Q: The site on this YqgF/RNase H-like domain-containing protein, from bacteria, combines a strand edge, a partly hydrophobic helix, a glycine-rich loop and charges of both signs. How can a minibinder cover the nonpolar surface while satisfying the polar groups?

The target is: MNTVPVVLAVDPGSDKIGWAVVGYDLRTYEQGIAFVSEFHRVVRRIIAERRPEVMVMGAGTAGALVLRVLADLQIDLPVRIGDEVGSTAEARRRYFADHPPTGLWRLVPLGLQIPPRPVDDYAAVIIGERYIRTNGLAMAGT

The starting binder is: QPKYIPIEVSVNDKPRRWPVKVLESDSDDPNAIKIEINGKIYIRKSTKSIEKILEKEFKKELNQ

A model of the two together, with the target as the first chain:
Amino acid sequence: MNTVPVVLAVDPGSDKIGWAVVGYDLRTYEQGIAFVSEFHRVVRRIIAERRPEVMVMGAGTAGALVLRVLADLQIDLPVRIGDEVGSTAEARRRYFADHPPTGLWRLVPLGLQIPPRPVDDYAAVIIGERYIRTNGLAMAGT
Amino acid sequence: QPKYIPIEVSVNDKPRRWPVKVLESDSDDPNAIKIEINGKIYIRKSTKSIEKILEKEFKKELNQ
Repeated sequence: MNTVPVVLAVDPGSDKIGWAVVGYDLRTYEQGIAFVSEFHRVVRRIIAERRPEVMVMGAGTAGALVLRVLADLQIDLPVRIGDEVGSTAEARRRYFADHPPTGLWRLVPLGLQIPPRPVDDYAAVIIGERYIRTNGLAMAGT
Repeated sequence: QPKYIPIEVSVNDKPRRWPVKVLESDSDDPNAIKIEINGKIYIRKSTKSIEKILEKEFKKELNQ
């Protein structure tokens, strides 16, 4: 299977960081949630295994903490600031698209349901997809 | 031991990678970062505010 270019998208949080590897084909190749203290290991592994072209970071209030982690790593991976407006609400919707309610929960409107875990990884997917749609499609026209 | 983050911004479809220098912060506020851009020091919590500073500085370069 041929490898398409990918980005490393990051949804920064004060406790946990959502991350996702999203391709220019708009597929999600990998996603996860890491504690801030372990994020350096995730970044090094993804760079080695996936060779992302860029890191796309959400504009959240914990972004400064993540930038300090990246400074300590001294990795020459360019960082772009991505659009995260409404990404939490969309991440919730994306979670339920992947994990539809079952049993009696199918009777409850999705607007009244809360995911049983954090969805920071889905927020990162959305950040990555938005970046690619803005920059990848424009690059395809040139 | 200066440390840098290569932040990239675009103005008028022209990309520019900035080696943003990260400084030691006196407060150790985990929600803020102390940085230096074009000789000026900033303390910021938001990555979006950092992007705006870099875009403004790049616009100055393009107008010169």

A: Its first strand pairs with the backbone of target Val79, its Ile5 and Ile33 meet the helix around target Leu67, and salt bridges reach target Asp72, Asp76 and Arg80. All structures and binding effects here are computed, not measured. Each mutant alters the binder and is compared with the baseline, the best design so far.

Q: Does K3F/P30E weaken the interaction with the target?

A: Yes, the predicted interaction weakens greatly. Phe3 touches target Ala71, Gln74 and Ile75 but cannot keep Lys3's salt bridge to target Asp72, a plausible cost. Glu30 makes no steady contact, where Pro30 grazed the target helix.

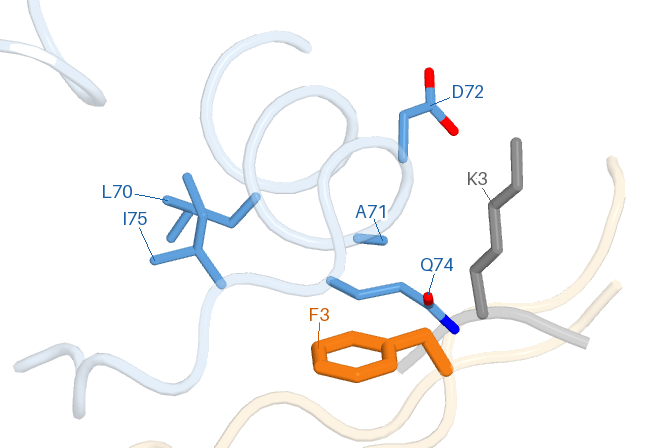
K3F is shown near target Ala71, Asp72 and Gln74, with the old side chain gray, the new one orange and target residues blue. Only one of the repeated predictions is pictured each time, with dashes for its possible hydrogen bonds; a bond that most other predictions lack is treated as absent in the text.

Q: Indicate whether I7F/R17Y raises, lowers or preserves binding.

A: It lowers predicted binding sharply. Phe7 reaches target Leu67, Val79 and Ile81, whereas Ile7 only brushed Val79. Tyr17 stays against target Pro78 but loses Arg17's salt bridge to target Asp76, which may outweigh the added packing.

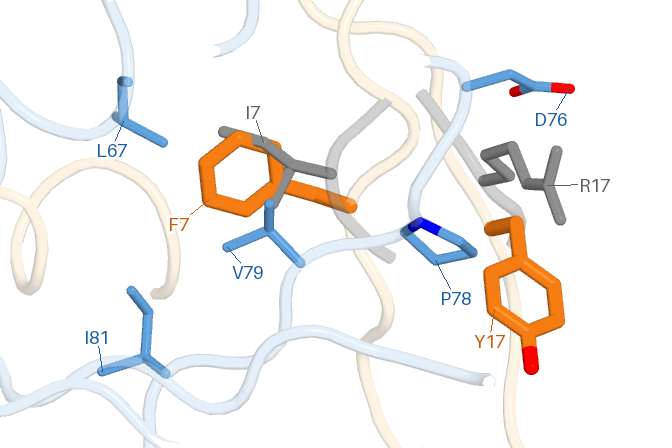
I7F/R17Y is shown with target Leu67, Asp76, Pro78, Val79 and Ile81.

Q: P6I/I7W: good idea or bad idea for binding?

A: Neither, really; modelled binding holds steady. Ile6 keeps Pro6's backbone hydrogen bond to target Val79, and Trp7 spreads over target Leu67, Val79 and Ile81. Binder Thr47 trades target Ile81 for Met57. A large ring fits here without evident net gain.

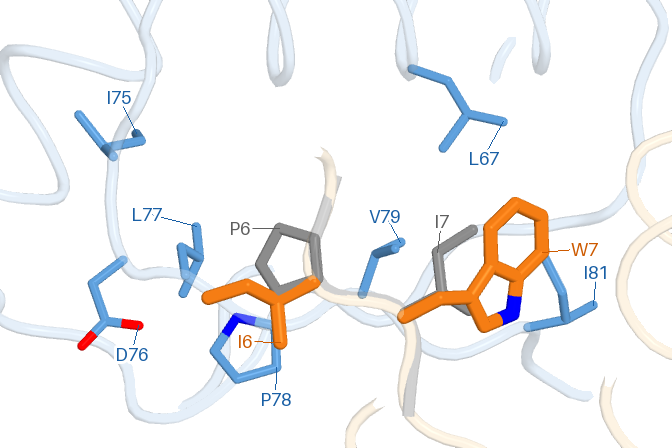
P6I/I7W is shown with target Leu67, Asp76, Pro78, Val79 and Ile81.

Q: Does I5E/S10N show enhanced affinity over the baseline?

A: No, predicted affinity is greatly diminished, with no reliable binding pose. Ile5 lay against target Leu67 and Ala71, where burying a carboxylate would probably be costly. Ser10's hydrogen bond to target Arg80 may also be affected.

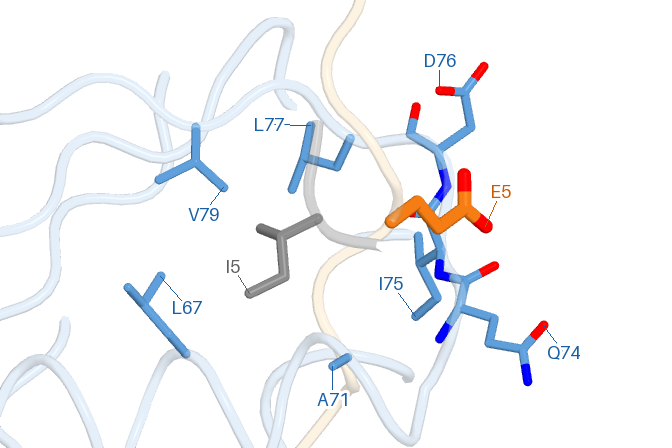
I5E is overlaid on the baseline's pose near target Leu67, Ala71 and Val79.

Q: Does K45Y/E51W weaken the interaction?

A: No, the computed interaction is essentially unaffected. Tyr45, like Lys45, only skims the target. Trp51 extends Glu51's contact with target Ile81 to Val79 and Arg80, while binder Thr47 loses target Gly63 and Leu67, perhaps cancelling any gain.

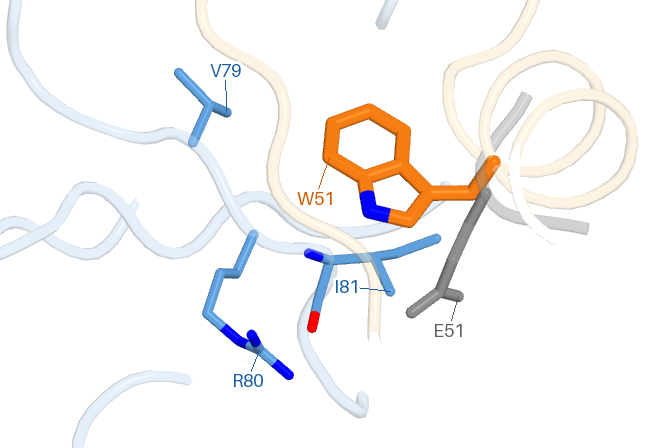
E51W is shown with target Val79, Arg80 and Ile81.

Q: Does A32V/R44E raise, lower or preserve binding?

A: It preserves predicted binding. Binder position 32 hydrogen-bonds to target Arg68 through its backbone, which valine does as well as alanine. Position 44 only grazes target Ala64 with either charge, probably explaining why the reversal is tolerated.

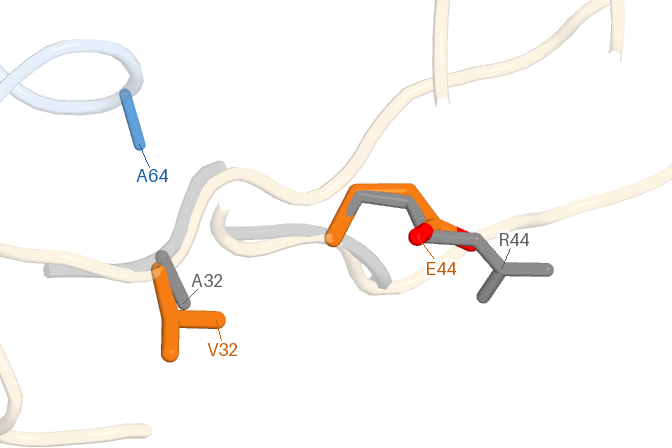
A32V/R44E is shown with target Ala64.

Q: Is K3S/R17K a good idea for binding?

A: No, predicted binding drops. Ser3 still touches target Ala71 and Lys17 still touches target Pro78, but the salt bridges to target Asp72 and Asp76 both disappear. Lysine keeps arginine's charge, so reach or hydrogen-bond geometry may matter at 17.

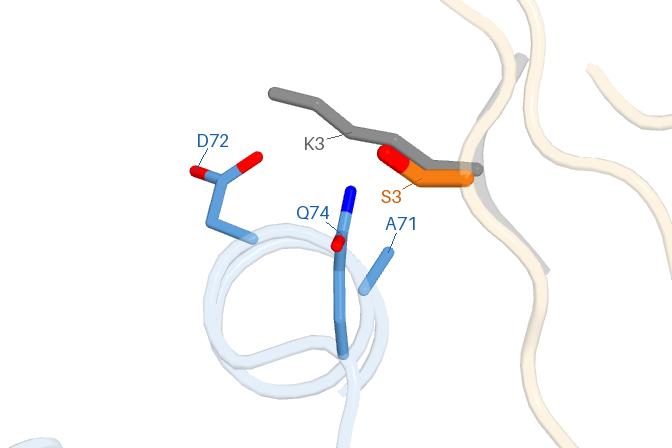
K3S is shown with target Ala71, Asp72 and Gln74.

Q: Does I5M/E51D have higher affinity than the baseline?

A: No, modelled affinity is much lower. Met5 keeps Ile5's contacts with target Leu67 and Ala71 and adds Leu70, while Asp51 still meets target Ile81. The contacts do not explain the loss.

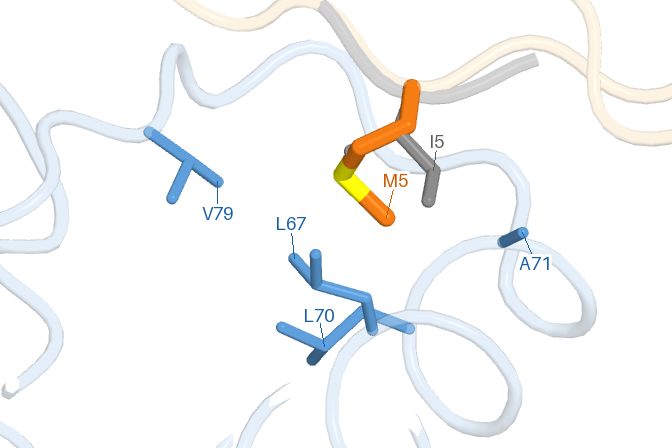
I5M is shown with target Leu67, Leu70, Ala71 and Val79.

Q: Does P6N/K45R loosen the interaction?

A: No, it is predicted to stay about the same. Asn6 exchanges proline's contact with target Pro78 for a hydrogen bond to target Asp76, retaining the backbone bond to Val79. Arg45 remains as peripheral as Lys45.

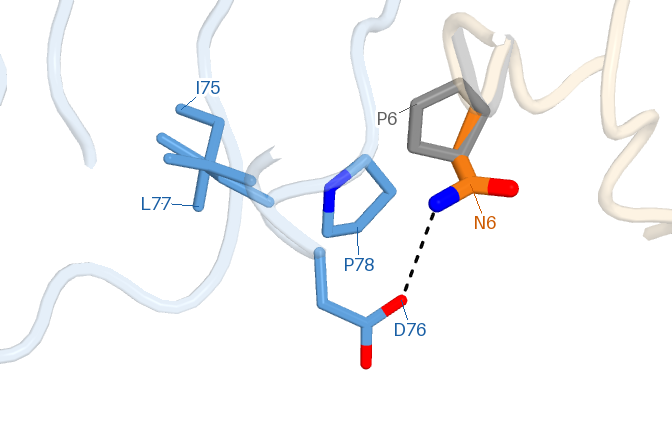
P6N is shown with target Asp76, Leu77 and Pro78.

Q: Indicate whether R17D/K48M raises, lowers or preserves binding.

A: It lowers computed binding severely, leaving the pose uncertain. Asp17 replaces the partner of target Asp76 with a like charge, so repulsion is plausible. Lys48, which rested against target Ala59, changes too and may share the blame.

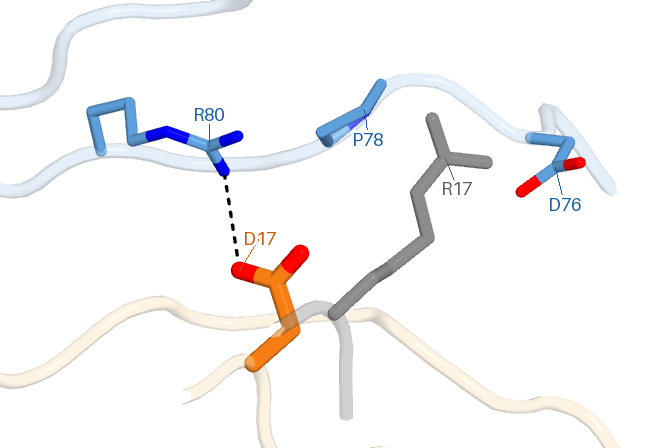
R17D is shown with target Asp76, Pro78 and Arg80.

Q: S10E/T47G: good or bad for binding?

A: Good; predicted affinity rises, and this becomes the baseline. Glu10 turns Ser10's hydrogen bond with target Arg80 into a salt bridge. Gly47 gives up Thr47's hydrogen bond to target Gly58 and its packing, sitting lightly by the glycine-rich loop. Charge pairing, reduced crowding or both could be responsible.

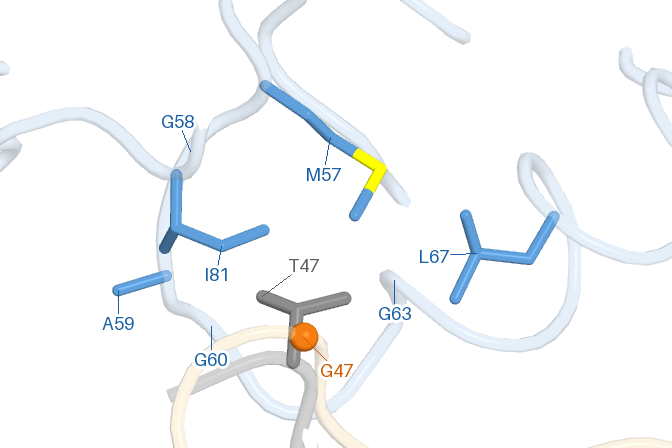
T47G is shown with target Gly58, Ala59, Gly60, Gly63 and Ile81.

Q: Does K3R/I33K show enhanced affinity over this new baseline?

A: No, predicted affinity collapses, and the binder cannot be placed with confidence. Arg3 retains the charge that paired with target Asp72. Lys33 is the likelier culprit, bringing a charge where isoleucine nestled against target Ala64, Leu67 and the positive Arg68.

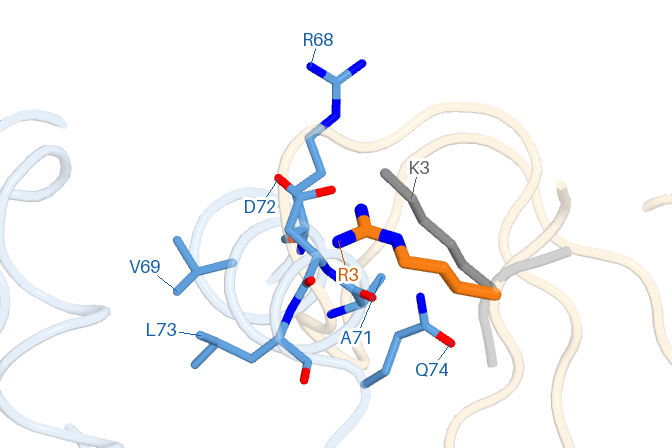
K3R is overlaid on the baseline's pose near target Arg68, Ala71, Asp72 and Gln74.

Q: Does P2K/K48Y weaken the interaction?

A: Yes, drastically in the prediction, with no trustworthy pose. Pro2 only brushed target Gln74, while Lys48 lay against target Ala59. Both mutants replacing Lys48 lose a dependable pose, suggesting it matters, though neither isolates it.

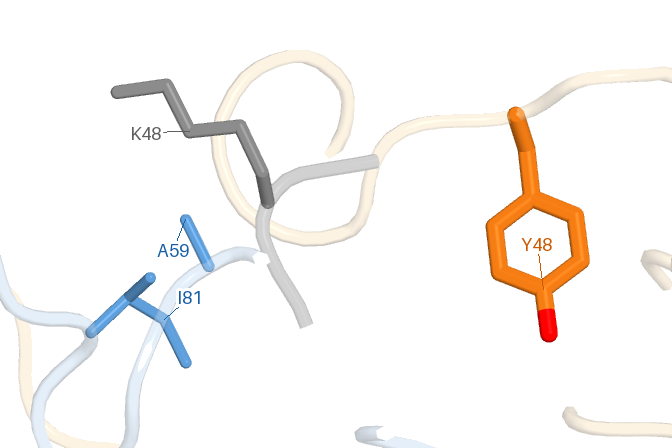
K48Y is overlaid on the baseline's pose near target Ala59 and Ile81.

Q: Is binding raised, lowered or preserved by P6W/I7L?

A: Predicted binding is far lower, and the docking is again doubtful. Pro6 sat against target Asp76 and Pro78, while Ile7 grazed target Val79. Isoleucine and asparagine were tolerated at 6, so tryptophan may be too bulky for the strand pairing, though Leu7 could contribute.

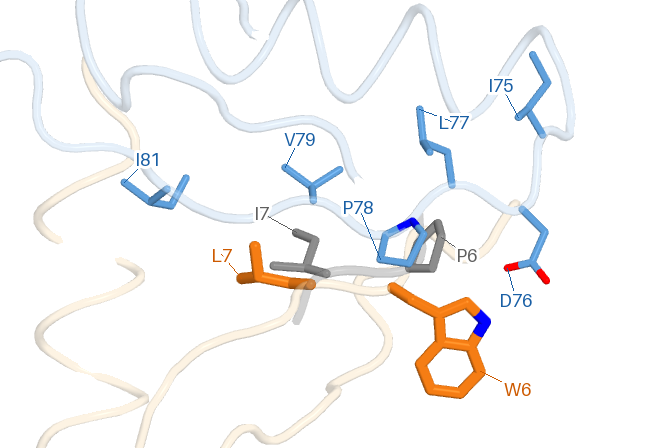
P6W/I7L is shown with target Asp76, Pro78, Val79 and Ile81.

Q: And I5V/N31F, good idea or bad?

A: Good; modelled affinity rises, and both substitutions join the baseline. Val5 contacts target Leu70 instead of Leu67 and Ala71, and binder Ile7 now meets Leu67. Phe31 rests against target Ser14 and Leu65, where Asn31 made only glancing contact. Binder Gly47 and Lys48 gain backbone hydrogen bonds to target Gly60 and Ala59, respectively, suggesting a closer overall fit.

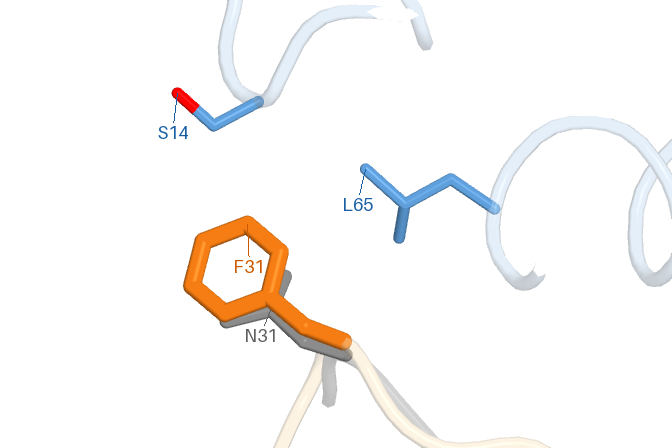
N31F is shown with target Ser14 and Leu65.

Q: Does I7M/I53A improve on that baseline's affinity?

A: No, computed affinity is diminished. Met7 adds target Val79 and Ile81 to Ile7's contact with Leu67, and position 53 has no steady target contact either way. The contacts offer no explanation, though Ala53 might support the binder's own fold less well.

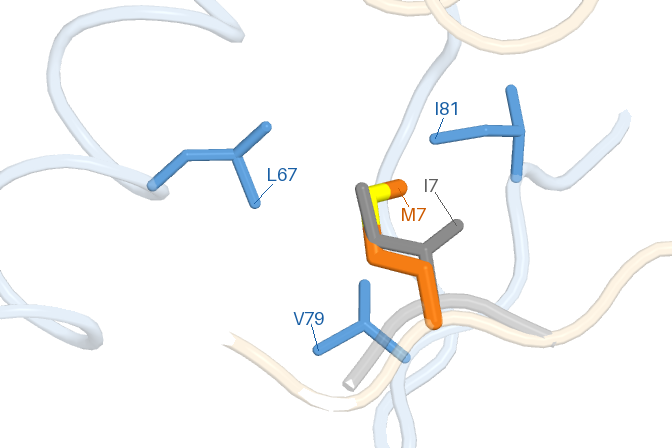
I7M is shown with target Leu67, Val79 and Ile81.

Q: Does F31Q/E51I weaken the interaction?

A: Yes, the predicted weakening is large. Gln31 only skims target Ser14 and Leu65, which the ring covered, while Ile51 keeps the contact with target Ile81. Binder Gly47 and Lys48 lose their backbone bonds to target Gly60 and Ala59. This fits a role for Phe31, without excluding one for Glu51.

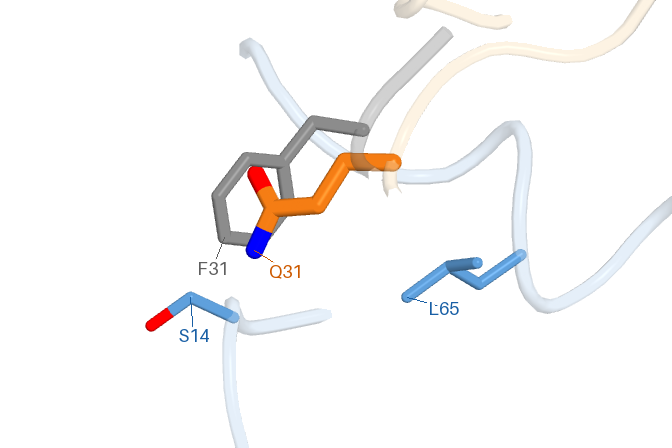
F31Q is shown with target Ser14 and Leu65.

Q: Indicate whether E10R/G47S raises, lowers or preserves binding.

A: It lowers predicted binding steeply. Arg10 hydrogen-bonds to target Asn135 but replaces the salt bridge to target Arg80 with a close like charge. Ser47 bonds to target Gly58, as threonine did, while the backbone bonds from binder positions 47 and 48 to target Ala59 and Gly60 vanish. Even a small side chain may hold that loop away.

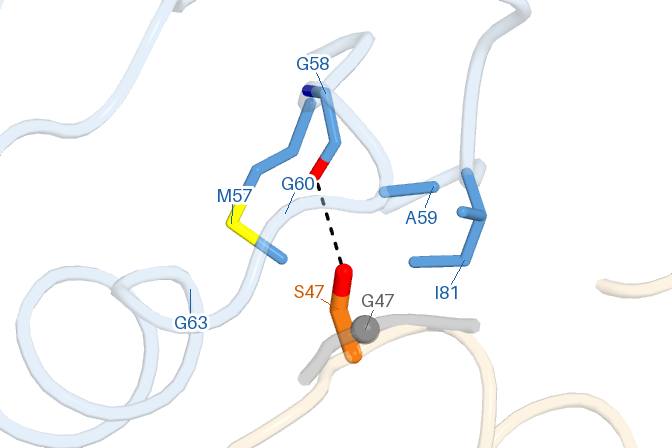
G47S is shown with target Gly58, Ala59, Gly60 and Ile81.

Q: V22Y/P30L: a good or bad idea for binding?

A: Bad; expected binding plunges, and no convincing pose emerges. Val22 lay against target Ala71, where tyrosine may not fit. Pro30 offered a backbone hydrogen bond to target Arg68, and its rigidity may shape the binder loop carrying Phe31.

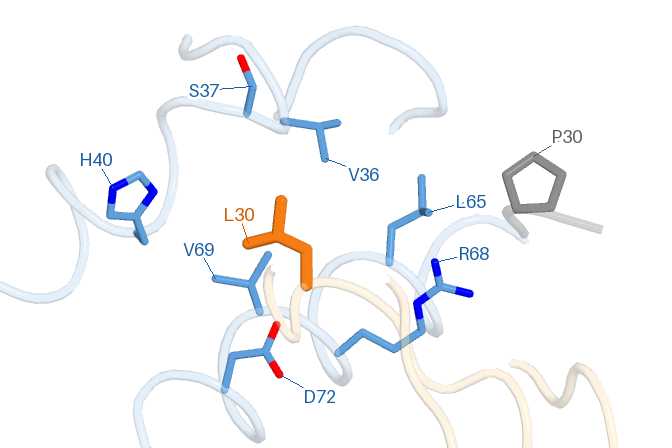
P30L is overlaid on the baseline's pose near target Leu65, Arg68 and Asp72.

Q: Which design comes out best overall?

A: The one carrying I5V/S10E/N31F/T47G, with a confidently modelled interface and stronger predicted binding than the start.

Its sequence is: QPKYVPIEVEVNDKPRRWPVKVLESDSDDPFAIKIEINGKIYIRKSGKSIEKILEKEFKKELNQ

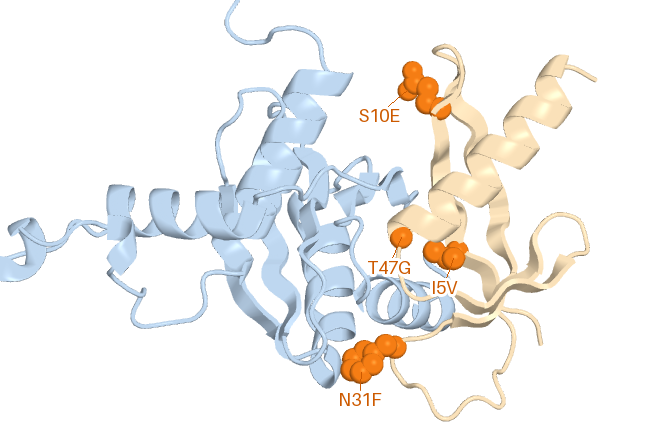
The final complex is shown with the target pale blue, the binder pale orange and side chains that differ from the start as orange spheres.

Q: What does this target want from a binder?

A: The predictions favor a strand whose positions 6 and 8 pair with the backbone of target Val79, flanked by matched charges: binder Lys3 for target Asp72, binder Arg17 for target Asp76, and binder Glu8 and Glu10 for target Arg80.

Against the target helix, they favor compact hydrophobic side chains at binder positions 5, 22 and 33, Ile7 beside target Leu67, and an aromatic ring at 31 over target Leu65. Binder Pro30 and Ala32 hold target Arg68 through their backbones. At the glycine-rich loop, they favor binder Gly47 and Lys48, which hydrogen-bond backbone to backbone, with binder Glu51 nearby against target Ile81. Binder positions 32, 44 and 45 appear to tolerate other side chains.

Since substitutions come in pairs, each preference is an inference. The predictions argue against broken salt bridges, like charges facing target Asp76 or Arg80, charges at binder positions 5 or 33, large rings at 6 or 22, and a side chain at 47. Extra contact alone is not enough: every replacement at 7 that visibly adds packing comes without a predicted gain.